# Designing a minibinder for a Miltoncostaea N-acetyltransferase

The target was an MSMEG_0567/Sll0786 family nitrogen starvation N-acetyltransferase from Miltoncostaea.

Target sequence: MGDRGAGAGVDVRVARSPEDVAAHHRVRREVFVAEQGIFEHDDRDAWDDHALKVVAEVDGRIVGAVRLYPLDEAGLWKGDRLAVLRDARRLRVGAPLVRFAVATAGGHGGTRMIALIQRRNVPFFGSLGWSAIGAESDFRGTTHQEMEIALAGAEPGFAPGGYAWAYGV

Starting minibinder: RRLSRKKISFIVNFAFLVVEDGLLSVEQLRKVLKLFKRKYQNSGFDKVMENLAPGRESVTREELRAELERVFR

Backbone model:
């Protein structure tokens, strides 16, 4: 049983259609505003005008989101807003989302990604190859750990669109 | 006030990150320039906007780079 079964696949993609973009924001709002209360009304910010937004879909329902964008340091990218709807957490969509964000940043020429990770999720990110950097800190009342992952060594089979592939070479 | 070529390249690449057809709309241009005006505290971005926006619906990567270089280099 190496397969996930025909109807249980996780489809991860950049949100490009208006429907996918709306779903991306809906997942973030349900998790960060309604469930966790980390943001009072809306977790959107100015980065949303230009960041790559990602969705995860299972059985026709978008249940996960993550956001990524480059920072003003050569090769440096940030991932944030990783969210999975509470009723979909046992579907294991978190790892596909993080792996997709890493591969996407690498495909855009990124060399390193950072993220600010809630303490309870540090072992999960560690299992995906991320390393802690610096000391823990508070973000909106919850302990977080900054973590990083190198992008430059992405396996050829792991980096689905490499720069040349992105332009159909 | 001057910006390095590396910083100009970053601004251009950032602006076009989600642009699929190579055409950055004037509305998206306004948002990007406002973001970097605030981030770098540099009113020169108003001049970039004033020079690029009139009479068009979009700008190319080359047009944005050239104007950033003209204003900031």

Every structure here, and every verdict on whether binding rose, fell or held, was computed rather than measured.

## The binder's first helix and loop

The first design made the substitution F10L in the binder's first helix, where Phe10 lay against the target's Pro70, Leu71 and Asp72. The variant lost a great deal of predicted affinity. It could not be placed reliably on the target, perhaps because leucine lacks the broad, flat face that an aromatic ring offers this loop.

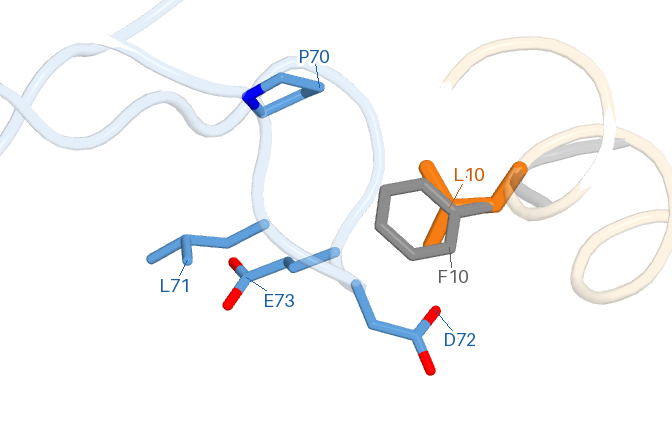
F10L laid onto the earlier design's pose near Pro70, Leu71 and Asp72, with the old side chain gray, the new one orange and target residues blue. Dashes in these pictures mark polar contacts in a single prediction; a bond that most other predictions lack is treated as absent in the text.

V18S changed a binder loop valine that rested on target Leu52. In the model, this variant bound about as strongly as the parent sequence, which was retained. Serine only grazed the target's Arg16 and His50, but binder Leu17 picked up target Ala51 and Tyr69, possibly making up the difference.

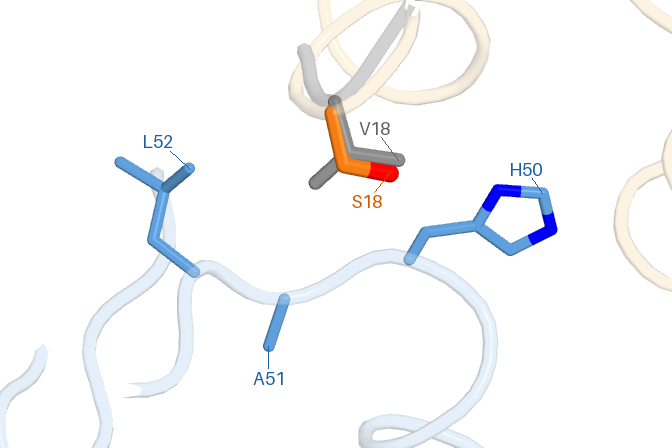
V18S beside target His50, Ala51 and Leu52.

K7Q removed the charge from binder Lys7, which just brushed target Asp72. Binding was expected to decrease. Glutamine brushed the same aspartate, so the likely cost was electrostatic: opposite charges attract even without close contact.

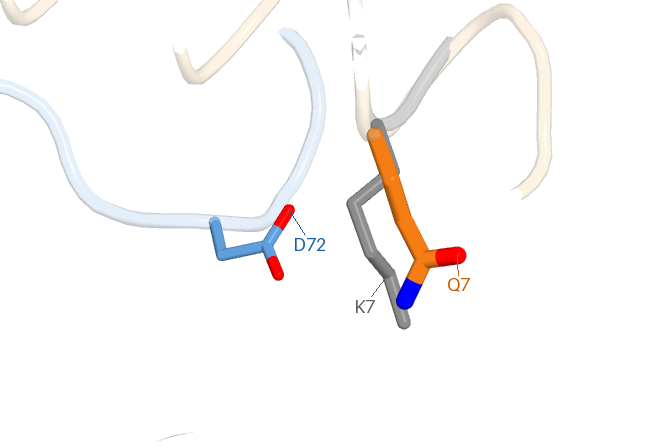
K7Q beside target Asp72.

L17I altered the binder loop leucine that nestled among the target's Leu52, Pro70, Trp77 and His108. The result was a predicted decline in binding, with no dependable pose. Isoleucine is just as greasy but branches closer to the backbone, which suggested that shape mattered in this patch.

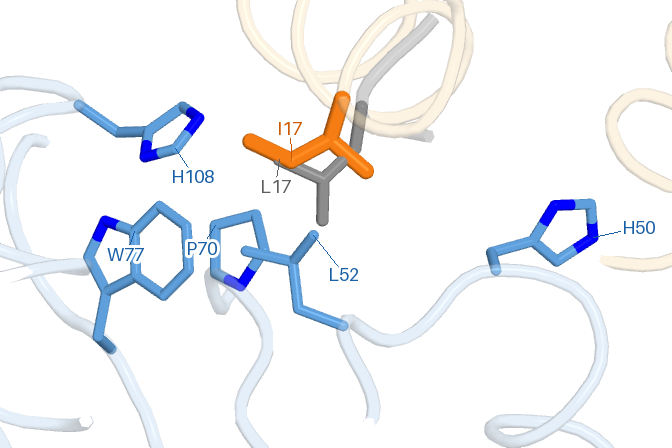
L17I among target Leu52, Pro70, Trp77 and His108.

## Around the target's Asp49, His50 and Leu52

In the binder's second helix, K31Y replaced a lysine that lay against target Asp49 and formed a salt bridge with it. Predicted affinity fell steeply. No trustworthy pose emerged, and a bulky, neutral ring was probably a poor substitute for a flexible, charged partner to the aspartate.

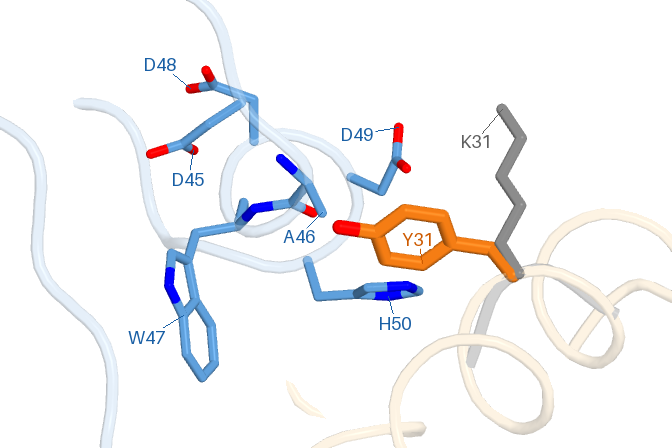
K31Y laid onto the earlier design's pose, near target Trp47, Asp49 and His50.

F14L+V18Y changed binder Phe14, which touched the target's Trp47, His50 and Pro70, along with Val18, the neighbor of target Leu52. The pair appeared to bind far less strongly than the parent sequence in the prediction, and its placement was uncertain. Losing a ring at 14 or crowding the loop at 18 could have been responsible, but the effects could not be separated.

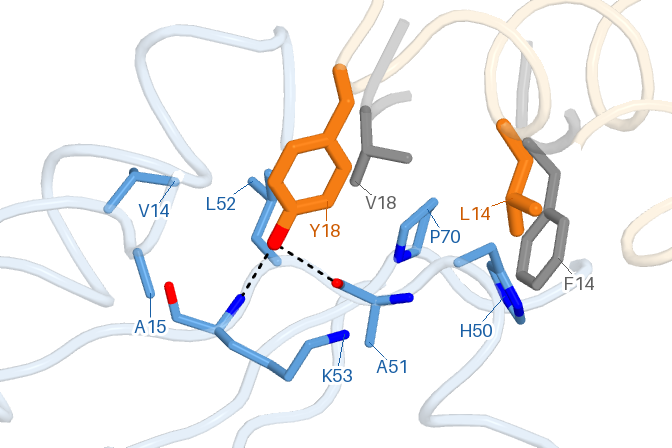
F14L+V18Y near target His50, Ala51, Leu52 and Pro70.

K31R put a different positive side chain in place of the binder lysine paired with target Asp49. Binding was expected to drop. Arginine still touched Asp49 but made no salt bridge, and binder Val18 came away from target Leu52. Charge alone was apparently not enough, and lysine's reach and compact tip may have fitted better.

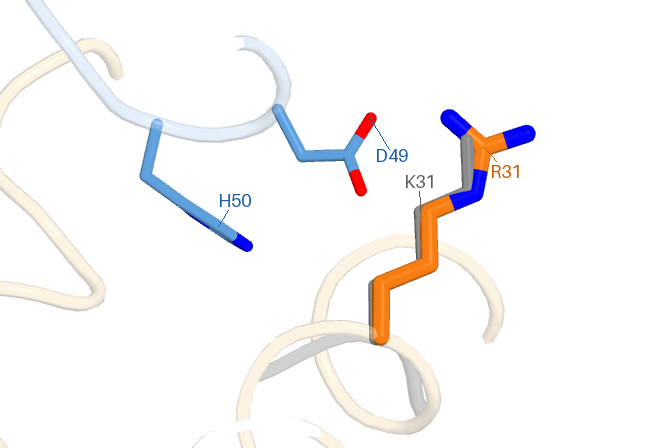
K31R beside target Asp49 and His50.

L17N made the binder leucine between target Leu52, Pro70, Trp77 and His108 polar. That brought a large decline in computed binding, and no convincing pose. Asparagine roughly resembles leucine in outline, but burying its amide costs hydrogen bonds to water. Taken with isoleucine, it suggested a site needing both a nonpolar side chain and the proper shape.

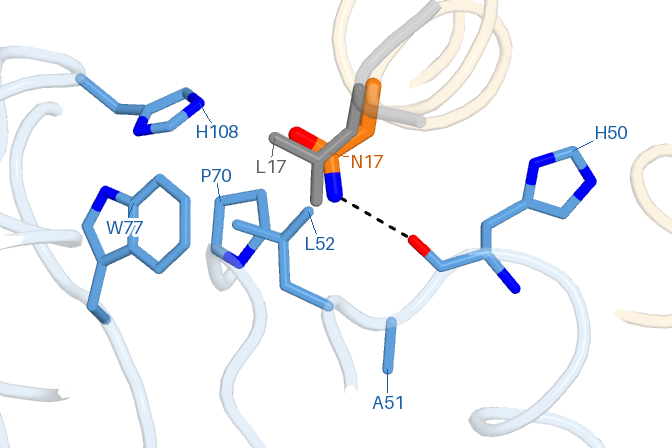
L17N among target Leu52, Pro70, Trp77 and His108.

F14Y added a hydroxyl to the binder ring that sat against target Trp47, His50 and Pro70. The variant lost predicted affinity. Its pose was too uncertain to read, though the hydroxyl may have lacked room or a hydrogen-bonding partner.

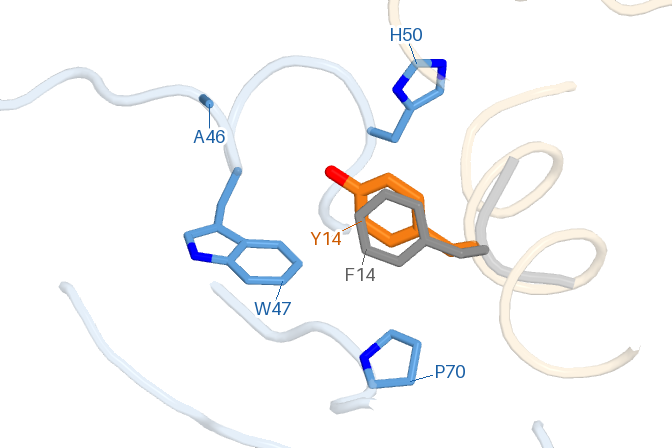
F14Y near target Trp47, His50 and Pro70.

## The target's Arg16, Pro70 and Asp72

E20Q neutralized a binder loop glutamate that leaned on target Arg16 and formed a salt bridge with it. Modelled binding was about as strong as that of the parent sequence, still the starting design, and the substitution was not kept. Glutamine made only a glancing contact with Arg16. The bridge probably contributed little, as is common when water competes for both charges.

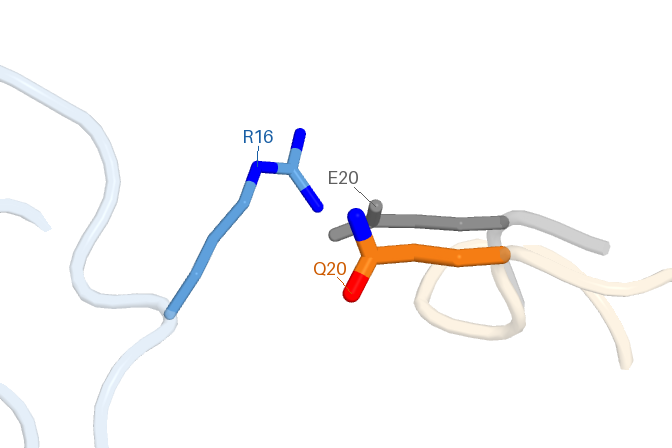
E20Q beside target Arg16.

F10Y added a hydroxyl to the binder ring lying on target Pro70, Leu71 and Asp72. Binding was expected to increase, and this design became the parent sequence. Tyrosine preserved those contacts and hydrogen-bonded to the backbone of Pro70, while binder Phe14 and Leu17 both gained target Tyr69. Unlike leucine, it kept the flat ring, and its hydroxyl plausibly helped because a partner lay within reach.

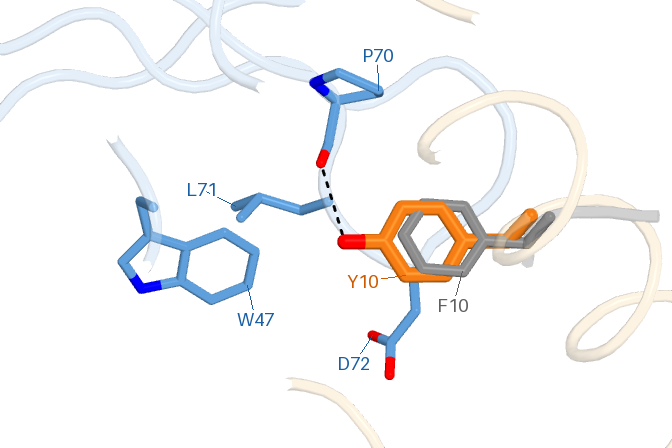
F10Y near target Trp47, Pro70, Leu71 and Asp72.

Y40R replaced a tyrosine in the binder's second helix that hydrogen-bonded to target Asp72. What followed was a sharp decline in predicted binding. Arg40 and binder Lys7 both formed salt bridges with Asp72, while binder Phe14 lost target Tyr69. These contacts did not readily explain so large a loss, though the rigid ring may have helped hold the interface in shape.

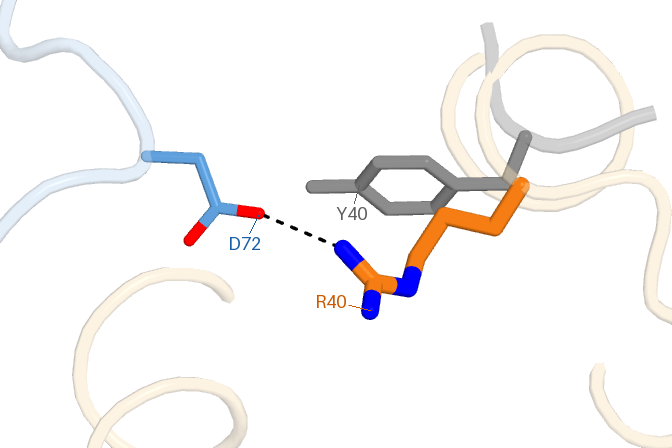
Y40R beside target Asp72.

## The target's His50 and Asp72

Q28M changed a second-helix binder residue that held target His50 through a backbone hydrogen bond. The variant gained predicted affinity and was carried forward alongside F10Y. The hydrogen bond survived, and methionine also settled against His50. Its flexible, nonpolar side chain likely covered the histidine better than glutamine had.

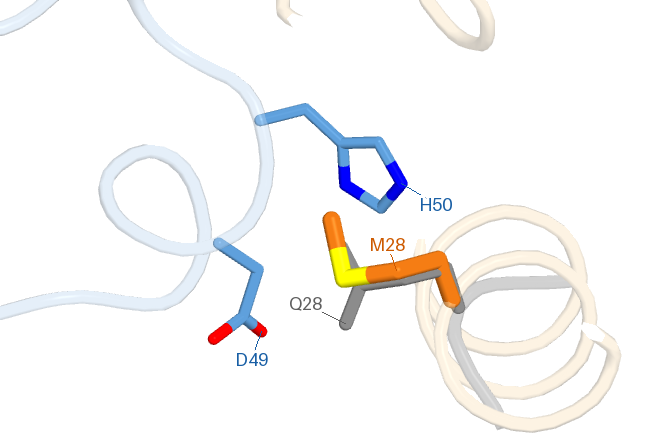
Q28M near target Asp49 and His50.

K7E reversed the charge on the binder lysine at the fringe of target Asp72. This variant was modelled as binding much less strongly than the parent sequence. Glutamate made no lasting contact with the target. The order of lysine, then glutamine, then glutamate fitted a simple electrostatic preference near the aspartate.

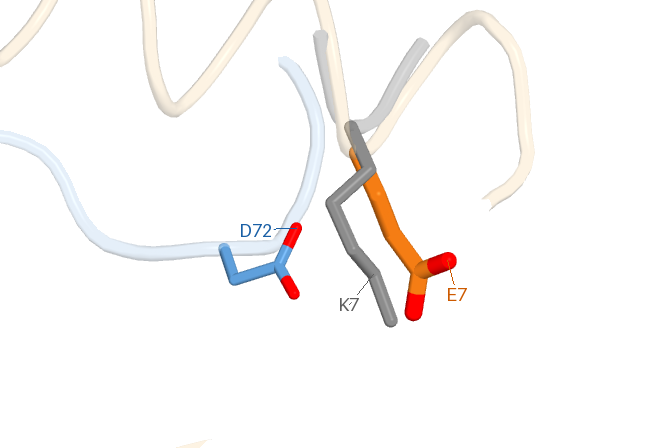
K7E beside target Asp72.

K6R+V18T changed binder Lys6, which had no regular target contact, and Val18, which rested on target Leu52. Binding was expected to rise, and both substitutions joined the parent sequence. Arg6 formed a salt bridge with target Asp72, as did binder Lys7, and both Lys7 and binder Tyr40 pressed against that aspartate. Thr18 only skimmed the target's Arg16, His50, Ala51 and Leu52, and binder Leu17 lost target Trp77. The tighter cluster around Asp72 was a plausible cause, but neither substitution was tested alone.

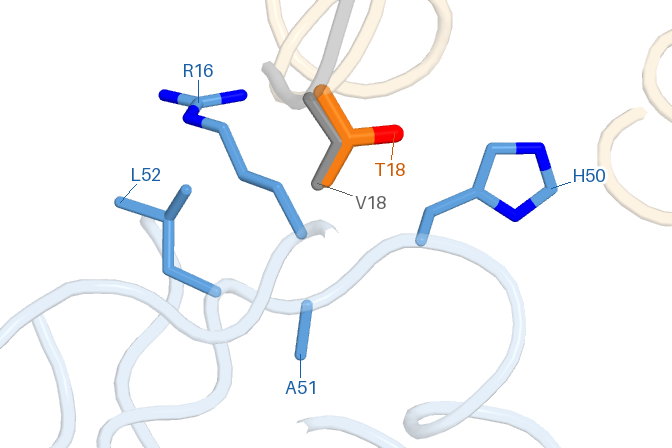
V18T near target Arg16, His50, Ala51 and Leu52.

## The binder's second helix

V32N+Y40I replaced binder Val32, which touched target His50, and Tyr40, which lay against target Asp72 and hydrogen-bonded to it. Together they produced a large decline in computed binding. Asn32 kept the His50 contact and added a hydrogen bond, but Ile40 had no stable target contact. Binder Leu17 gained target Pro70 and binder Leu35 gained His50, while the binder's Phe14, Met28 and Lys31 lost their packing against target Tyr69, His50 and Asp49, respectively. Removing Tyr40 may have hurt, as with Y40R, although Asn32 could have shared the blame.

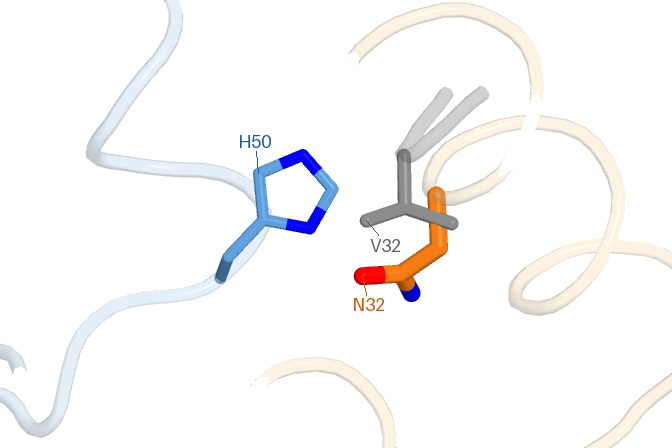
V32N beside target His50.

V32A trimmed the binder valine that touched target His50. The variant gained predicted affinity and became the parent sequence. Alanine still reached His50, and binder Leu17 gained contact with target Pro70. The smaller side chain may have let the surfaces sit closer, and alanine also suits a helix better than valine does.

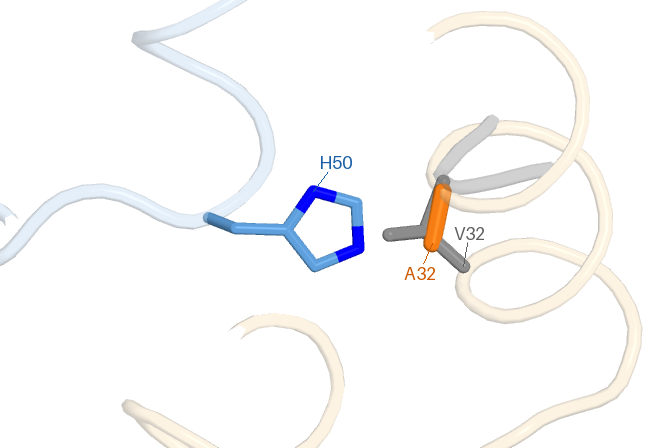
V32A beside target His50.

K31G removed the binder side chain that lay along target Asp49 and paired with its charge. The prediction was for far weaker binding than with the parent sequence, which stayed unchanged. Glycine scarcely reached target Asp49 and His50, and binder Met28 lost its packing on His50. As with tyrosine and arginine, giving up lysine's salt bridge was the likely cost, and glycine may also have loosened the helix.

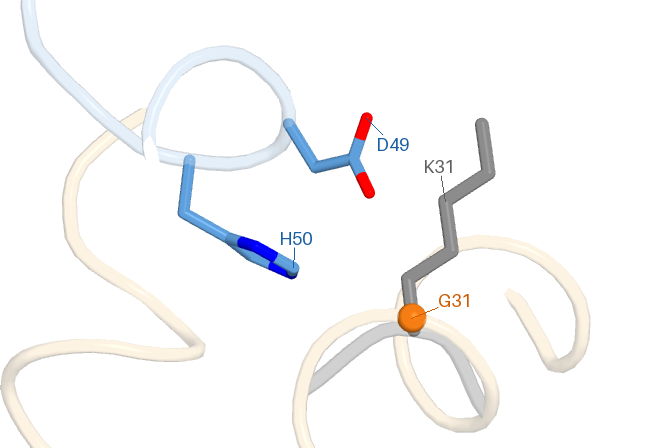
K31G near target Asp49 and His50.

## What this target wants from a binder

The best design carried K6R+F10Y+V18T+Q28M+V32A. It was predicted to bind far better than the starting minibinder, with a confidently modelled interface.

Final sequence: RRLSRRKISYIVNFAFLTVEDGLLSVEMLRKALKLFKRKYQNSGFDKVMENLAPGRESVTREELRAELERVFR

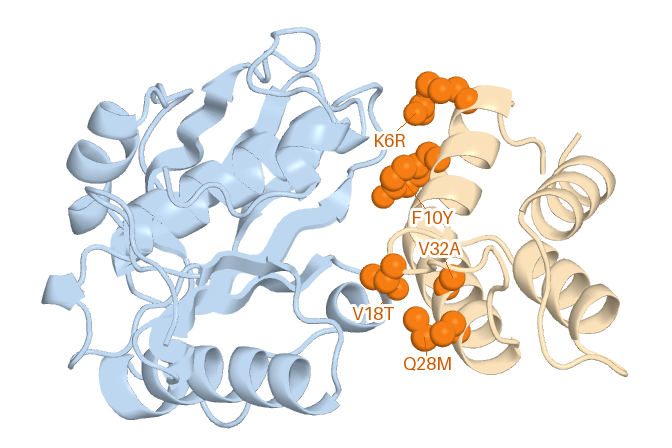
The final complex, with the target pale blue, the binder pale orange and side chains that differ from the start as orange spheres.

The predictions favored a closely fitted, largely nonpolar center. Binder position 10 preferred an aromatic ring, best of all a tyrosine that hydrogen-bonded to the backbone of target Pro70. Position 14 preferred phenylalanine against target Trp47, His50, Tyr69 and Pro70. Position 17 preferred leucine, which in the final model touched target Ala51, Leu52, Tyr69, Pro70 and Trp77. Even modest changes at 14 and 17 were disfavored.

Around this center, the models favored lysine at binder position 31 for target Asp49, and methionine at 28 and a small alanine at 32 for target His50. Target Asp72 was best served by binder Lys7 and Tyr40, joined by Arg6, whose own share of the gain was not isolated. Position 18 tolerated small polar residues, and the salt bridge from binder Glu20 to target Arg16 appeared dispensable.

The predictions argued against a neutral or acidic residue at binder position 7, loss of the ring at 10, a polar residue at 17, and every replacement tried for Lys31 or Tyr40, even an arginine that kept the charge or added a salt bridge.